Client: Which surface of the target does this minibinder cover?

Consultant: It lies across a patch of helices and adjoining loops on a Rap1a immunity protein domain-containing protein from Bosea sp. BK604, where hydrophobic, polar and charged side chains mingle. Every structure and binding outcome here is computed, with nothing measured.

Client: The target sequence is: MRRWLALAGFVAVMVTATSARAEMAAKLWLERYDAAGDGKPVYEIQIRSIENGISWVQASLKTEKTICPPGNLVLQDKQIVSILREASRRNPDIADAPLGAALFYSLRGVFPCDKR

The starting binder, 74 residues long, is: DDEKDKEIEKLFEEYKEKLEKEKGGKLTDDDDNDLDKAKDDNGNTIYYLWLNEGIIYRLTEDEAIEKLKELLKQ

Predicted complex (target, then binder):
């Protein structure tokens, strides 16, 4: 019993931690988005918020940034979803990644920086 | 450049018309059929072609012409 409780506790912490930060892989998120109907704006707010956070951090990195969108390009919410979908389609590792990581790599792929 | 830009815009409008004809109706507000012209960090012109099903191409001027002609032939 005590050893089962310890293992269950360790597993529960691991599951809880992963659920709190990256409970949805990009593939599952996209499936839920496609099925959401009138609920799509909730998903769009979520992915827009993640994109905003990434953009804020990238702007603070100056020459160390790795995502370089053109200054005149304003992404629509559904274009952010398209970026995630295209990268996930092309790369199974992105499709299986937690949503935030998946979006980061997706943005980097679409908006490379010329410095390398 | 100016000539290629005008050709790209014309080809893209033709592609949208082809899609509407094939679907038998207007493109939906969920489609991403858009073309964005931009400059990279070196000042080179690039085009972002946003297509249905989340398909995205990042293209030079010549690549945009070639891609759009390919799409029109399908």
């Amino acid at each position: 019993m005590r050893r089962w409780l310890a293992l269950a506790g360790f597993v529960a912490v691991m599951v809880t931690a992963t659920s709190a930060r990256a409970e949805m892989a990009a593939k599952l998120w996209l499936e839920r988005y496609d099925a959401a109907g009138d609920g799509k704006p909730v998903y769009e707010i979520q992915i827009r918020s993640i994109e905003n956070g990434i953009s804020w951090v990238q702007a603070s990195l100056k020459t160390e940034k790795t995502i370089c969108p053109p200054g005149n390009l304003v992404l629509q919410d559904k274009q952010i979803v398209s970026i995630l979908r295209e990268a996930s389609r092309r790369n199974p590792d992105i499709a299986d990644a937690p949503l935030g990581a998946a979006l980061f790599y997706s943005l980097r792929g679409v908006f490379p920086c010329d410095k390398r | 450049d100016d000539e290629k830009d005008k050709e790209i815009e014309k080809l893209f409008e033709e592609y949208k018309e082809k899609l509407e004809k094939e679907k038998g109706g207007k493109l939906t507000d969920d489609d991403d059929n858009d073309l964005d012209k931009a400059k990279d960090d070196n000042g080179n012109t690039i085009y972002y072609l946003w297509l249905n099903e989340g398909i995205i191409y990042r293209l030079t001027e010549d690549e945009a012409i070639e891609k759009l002609k390919e799409l029109l032939k399908q």

The first candidate carries Y48H. Binder Tyr48, on the second strand, rests against target Leu73, Val110 and Phe111. How does histidine fare?

Consultant: It is a poorer predicted binder, so the starting design remains the running best. The candidate cannot be placed reliably on the target. A smaller, more polar ring probably covers that hydrophobic patch less well.

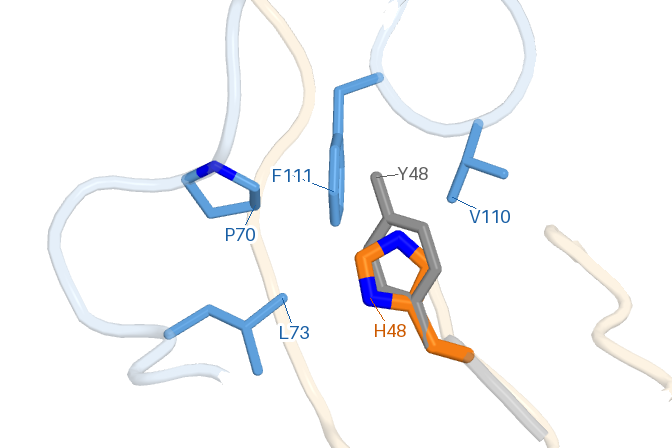
Y48H laid onto the earlier design's pose, with the old side chain gray, the new one orange, and target Pro70, Leu73, Val110 and Phe111 blue. The close-ups each come from a single predicted structure, whose polar contacts are dashed; some don't hold up in repeat predictions, and the text doesn't count them.

Client: What about I55Y? Binder Ile55, on the third strand, only grazes target Glu86 and Arg89.

Consultant: This comes out far ahead in the prediction and becomes the running best. Tyr55 lies against target Arg89, and binder Asp34 gains a hydrogen bond to target Gln76. The broad aromatic ring likely suits arginine's long side chain and flat, charged tip.

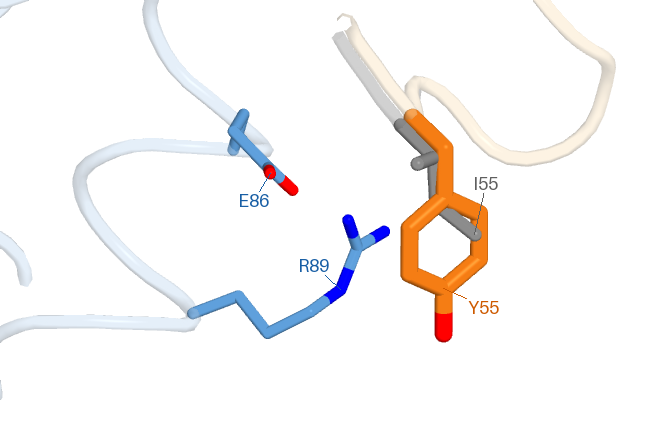
I55Y beside target Glu86 and Arg89.

Client: E53Y replaces a binder loop glutamate that has a backbone hydrogen bond with target Arg89. What happens?

Consultant: It underperforms in silico, and Glu53 stays. Tyrosine keeps that bond, though one between binder Asp31 and target Lys78 disappears. Removing a negative charge near the arginine may contribute.

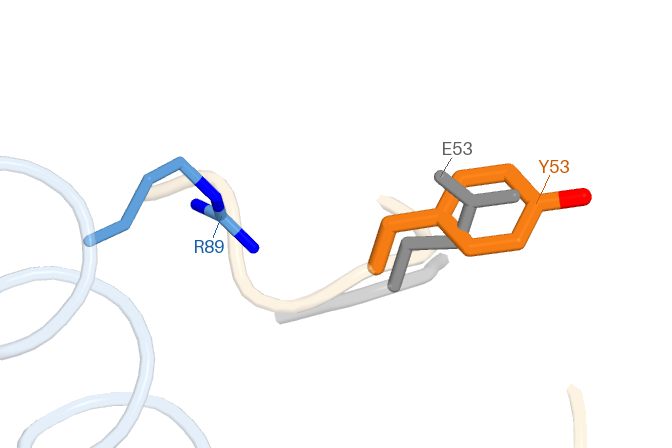
E53Y with target Arg89.

Client: And D32T? In a binder loop, Asp32 just brushes target Lys78 and Ser82.

Consultant: The candidate is a better predicted binder, so D32T joins I55Y in the running best. Threonine touches the same residues just as lightly, while binder Asp31, Asp34 and Lys37 lose hydrogen bonds to target Lys78, Gln76 and Asn72, respectively. These contacts do not explain the gain.

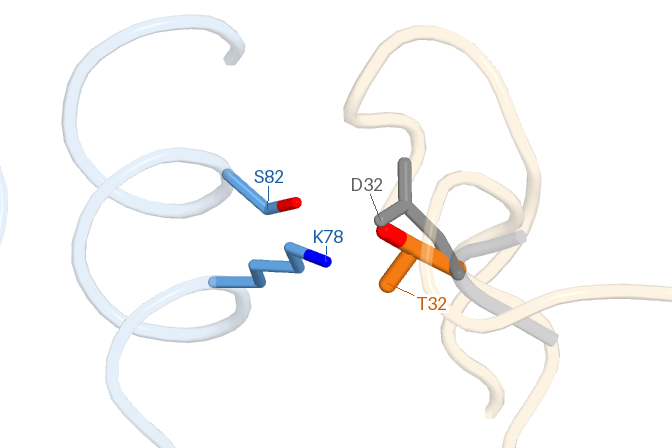
D32T near target Lys78 and Ser82.

Client: Binder Asp40, on the first strand, sits near another negative charge, target Asp114. What does D40A do?

Consultant: It comes out about level in the prediction and is not kept. Ala40 hardly reaches target Asp114, and binder Asp41 loses both its backbone hydrogen bond and its charge repulsion with that residue. Binder Asn42 now rests there, and binder Asp34 and Lys37 recover their hydrogen bonds. Gains and losses may cancel.

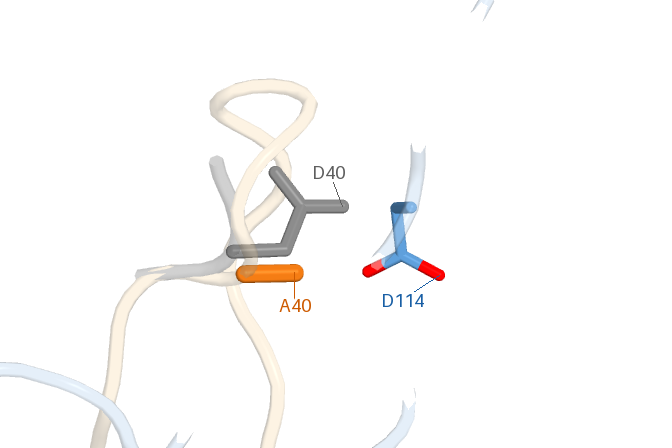
D40A with target Asp114.

Client: How about N33V, at a binder loop asparagine with no lasting target contact?

Consultant: Predicted binding is essentially unchanged, and the running best stands. Valine finds no steady partner either, although binder Trp50 picks up target Ser82. Position 33 seems to contribute little directly.

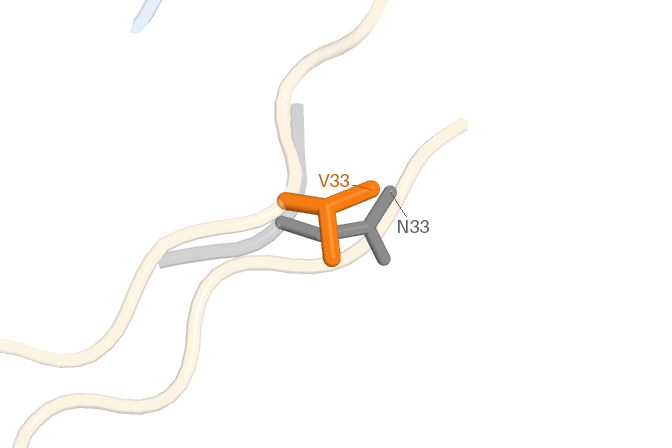
N33V, with no target residue close enough to draw.

Client: Y55L replaces the binder tyrosine lying against target Arg89. Where does leucine land?

Consultant: Far behind in the prediction, so Tyr55 stays. No dependable bound arrangement emerges. With both leucine and isoleucine trailing tyrosine, hydrophobicity alone appears insufficient beside this arginine.

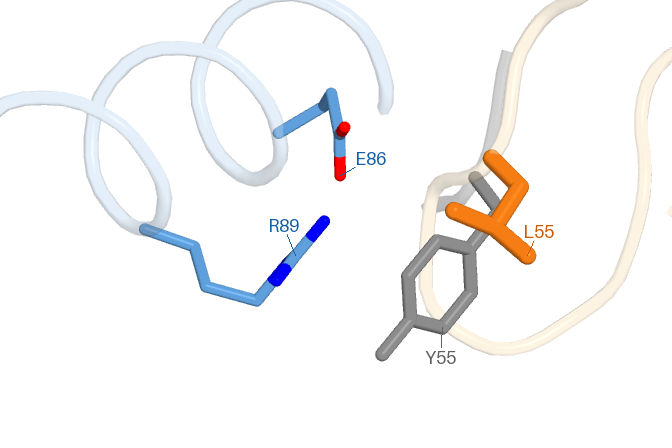
Y55L beside target Glu86 and Arg89.

Client: What of K37P? In the running best, first-strand Lys37 has no consistent target contact.

Consultant: It performs about the same in silico and is left out. Pro37 has a backbone hydrogen bond with target Asn72, but lysine makes one in other designs, so this hardly seems a special benefit of proline.

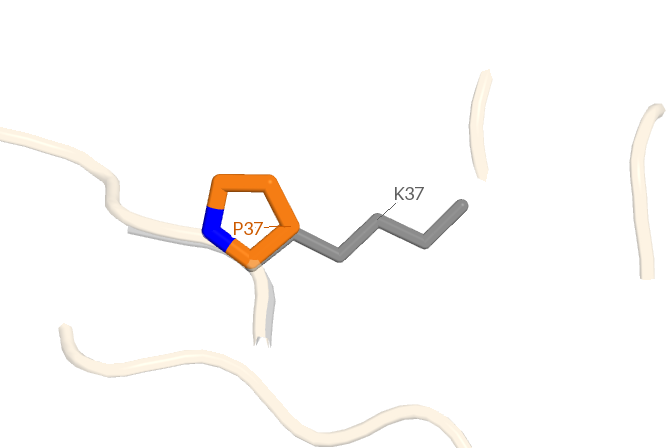
K37P, with no target residue near enough to show.

Client: E53S puts serine where binder Glu53 has its backbone bond to target Arg89. The result?

Consultant: A much poorer predicted binder, which is set aside. Ser53 has no stable contact with the target. Although the lost bond involves backbone, glutamate's reach and charge may help hold the loop in place.

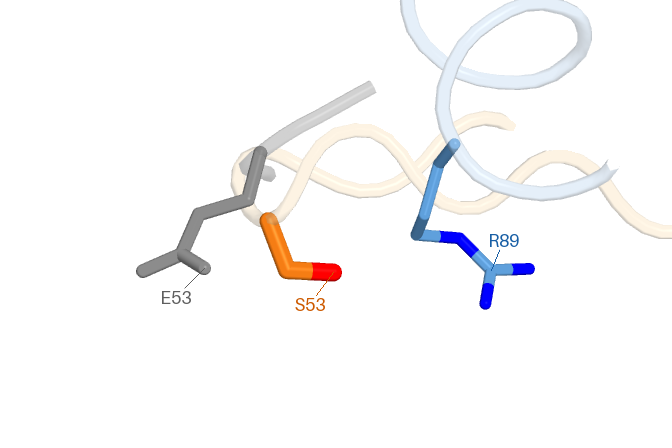
E53S with target Arg89.

Client: Binder Arg58, on the third strand, skims target Val110, Pro112 and Asp114. How does R58K compare?

Consultant: It outperforms the running best in silico and is carried forward with I55Y and D32T. Lys58 makes no steady contact, but binder Lys37 regains its backbone bond to target Asn72. Binder Asp40 no longer crowds the charge of target Asp114, while binder Asp41 loses its packing and backbone bond there. This edge may settle more comfortably, though relieving repulsion brings no net gain in D40A.

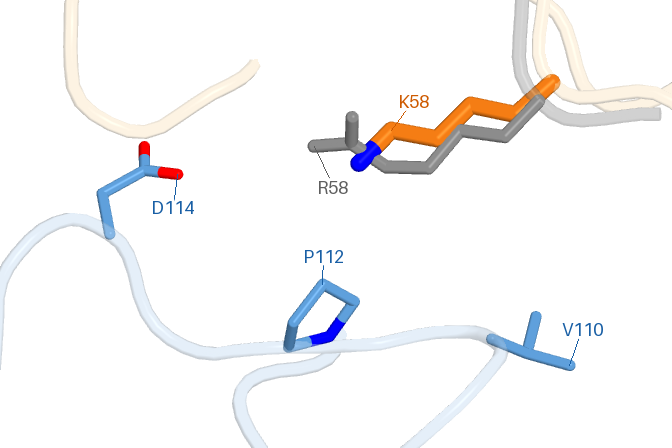
R58K near target Val110, Pro112 and Asp114.

Client: E53D shortens binder Glu53, the backbone partner of target Arg89, while keeping its charge. What follows?

Consultant: The candidate comes out far behind in the prediction and is dropped. Asp53 retains the backbone bond, but binder Asp34 loses a hydrogen bond to target Gln79. Negative charge alone seems inadequate, and side-chain length probably matters.

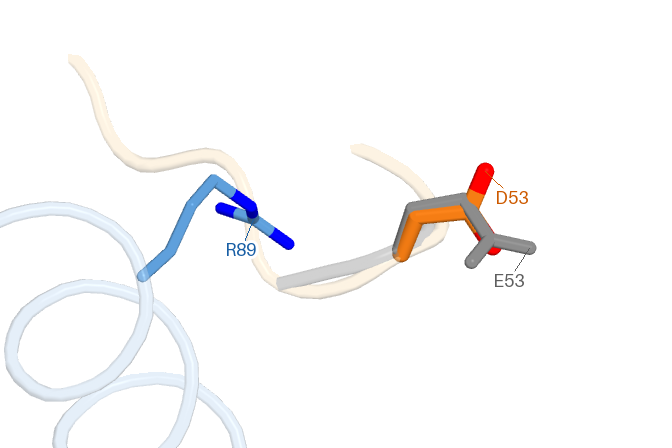
E53D with target Arg89.

Client: And Y48E? Binder Tyr48 now nestles against target Pro70, Leu73 and Phe111.

Consultant: It underperforms badly in silico, so tyrosine remains. The binder's placement becomes uncertain. Glutamate removes the ring and would put a charge among nonpolar groups, where shedding water is likely costly.

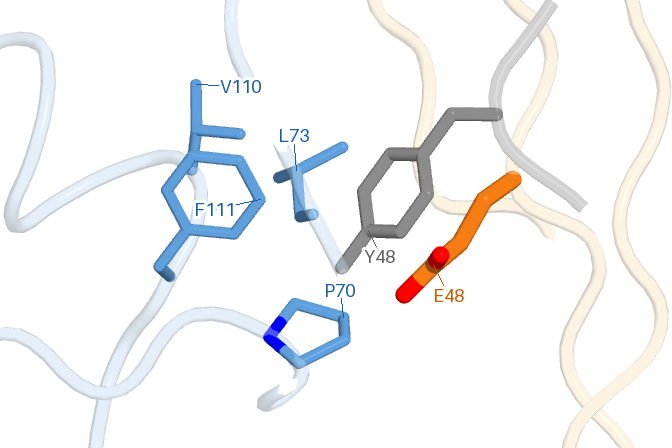
Y48E among target Pro70, Leu73, Val110 and Phe111.

Client: K39R changes a lysine on the binder's first strand that lightly touches target Pro70 and Asn72. How does it do?

Consultant: The two designs are roughly tied in the prediction, and Lys39 stays. Arg39 merely grazes target Pro70, suggesting that either positive side chain serves at this fringe.

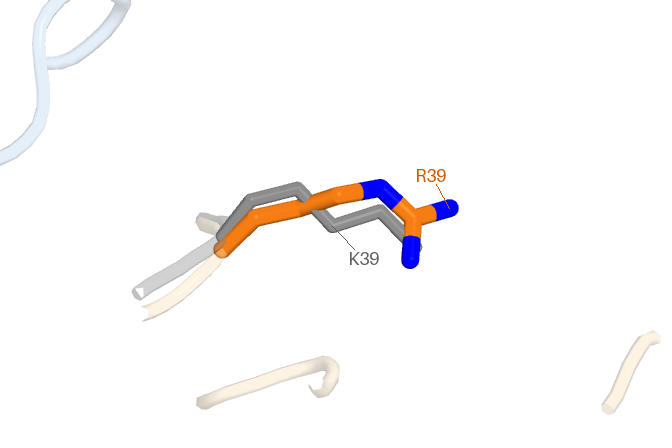
K39R, with no target residue within drawing range.

Client: Binder Asp36, on the first strand, leans on target Leu73 and hydrogen-bonds to target Gln79. What about D36A?

Consultant: That is a far poorer predicted binder and is not adopted. No trustworthy complex forms in the model. Alanine's methyl group cannot accept a hydrogen bond and offers less packing surface, which may remove an anchor.

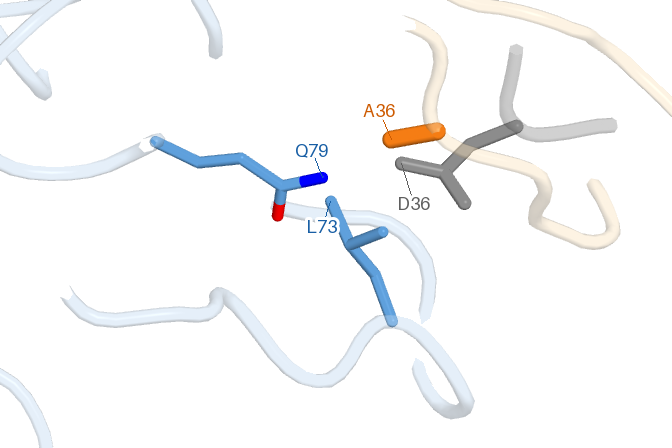
D36A beside target Leu73 and Gln79.

Client: D36E instead lengthens that aspartate, which meets target Leu73 and Gln79. How does this compare with the running best?

Consultant: It also falls far behind in the prediction, leaving Asp36 in place. Again the binder has no reliable position. Since the charge is preserved, the extra methylene probably carries the carboxylate beyond where it fits.

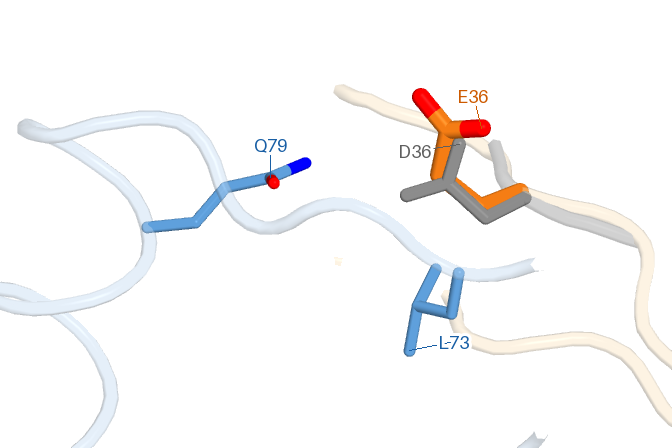
D36E beside target Leu73 and Gln79.

Client: W50T replaces a tryptophan on the binder's second strand that covers target Leu75, Gln79 and Ile83. What is the outcome?

Consultant: It underperforms by a wide margin in silico and is discarded. How it would sit on the target is unclear. Small, branched threonine likely cannot span the surface that tryptophan's double ring covers.

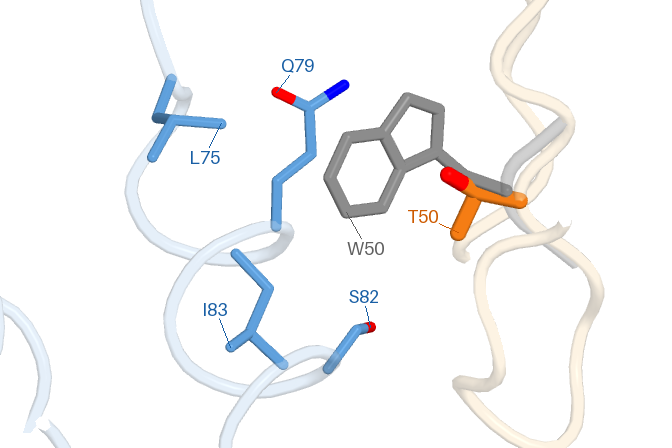
W50T laid onto the earlier design's pose, with target Leu75, Gln79, Ser82 and Ile83.

Client: And W50F, with phenylalanine replacing the tryptophan over target Leu75, Gln79 and Ile83?

Consultant: This too is a much poorer predicted binder, so Trp50 stays. Phe50 meets target Gln79 and Ser82 but gives up Leu75 and Ile83. Binder Tyr48 gains target Val110, while binder Lys37 loses its backbone bond to target Asn72. The smaller ring apparently lacks the reach for those two hydrophobic partners.

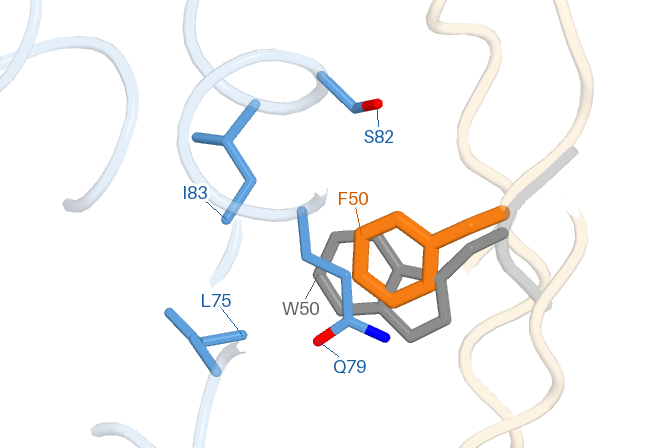
W50F with target Leu75, Gln79, Ser82 and Ile83.

Client: What does Y48S do where binder Tyr48 contacts target Pro70, Leu73 and Phe111?

Consultant: The prediction puts it far behind, and the running best holds. It has no well-defined placement. Serine offers a hydroxyl without a ring, which suggests that tyrosine's aromatic bulk matters here.

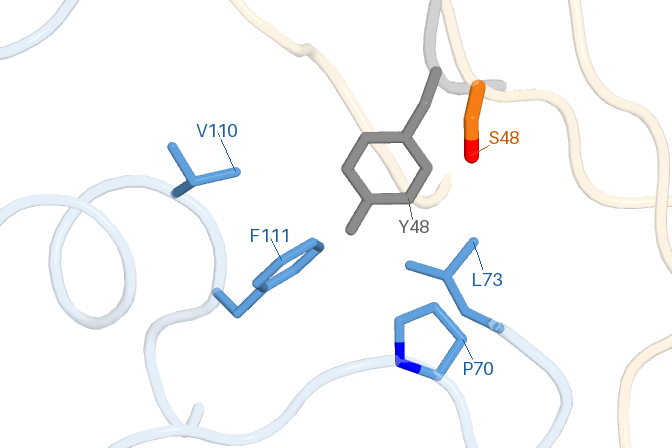
Y48S among target Pro70, Leu73, Val110 and Phe111.

Client: E53Q turns binder Glu53, with its backbone bond to target Arg89, into a neutral amide. How does that fare?

Consultant: It comes out behind in the prediction, so glutamate is retained. Gln53 preserves the bond and the length, pointing to a role for charge. Glutamine and tyrosine cost less than short serine and aspartate, so reach may matter more, although the comparisons span different running bests.

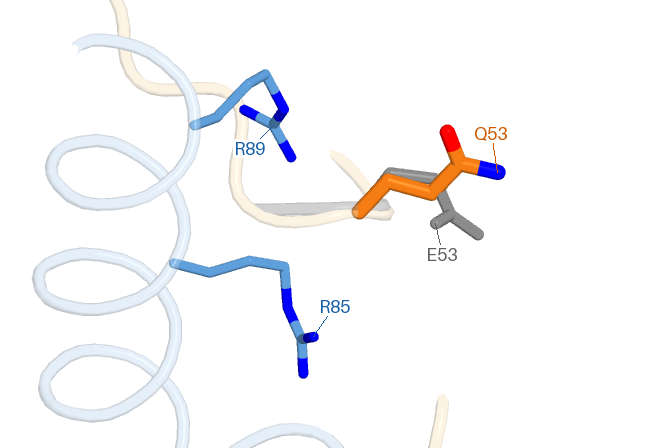
E53Q near target Arg85 and Arg89.

Client: Which design is best overall?

Consultant: The one carrying D32T+I55Y+R58K. It is a far better predicted binder than the start, with a confidently modelled interface.

Its sequence is: DDEKDKEIEKLFEEYKEKLEKEKGGKLTDDDTNDLDKAKDDNGNTIYYLWLNEGYIYKLTEDEAIEKLKELLKQ

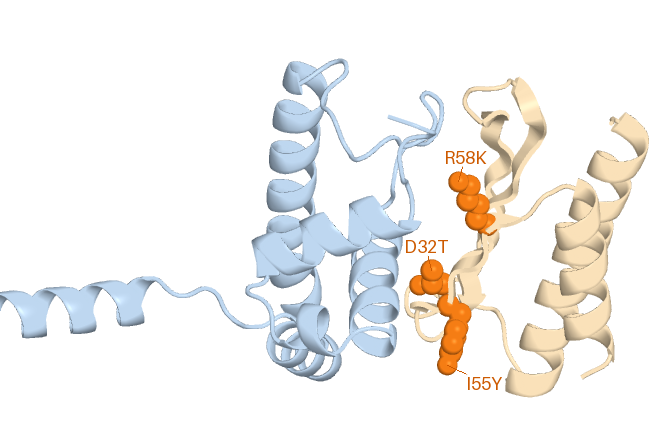
The whole final complex, target pale blue and binder pale orange, with the D32T+I55Y+R58K side chains as orange spheres.

Client: So what does this target want from a binder?

Consultant: The predictions favor large aromatic side chains on the binder's strands: Tyr48 against target Pro70, Leu73 and Phe111, Trp50 across target Leu75, Gln79 and Ile83, and Tyr55 against target Arg89. They also favor acids of particular lengths, with short Asp36 at target Leu73 and Gln79, and longer Glu53 by target Arg89.

Around these, binder Asp34 and Lys37 hydrogen-bond to target Gln79 and Asn72, binder Ala38 meets target Pro70, and binder Ile56 covers target Ser82 and Ile83. Of those four, only position 37 is varied, and it tolerates proline. Binder Thr32 and Lys58 are preferred despite little direct contact, while the mutations at 33, 39 and 40 make little difference.

For predicted binding, avoid smaller or charged replacements at binder position 48, smaller residues at 50, leucine or isoleucine at 55, and loss of the acid at 36 or 53. Even exchanging aspartate and glutamate at those two positions is strongly disfavored.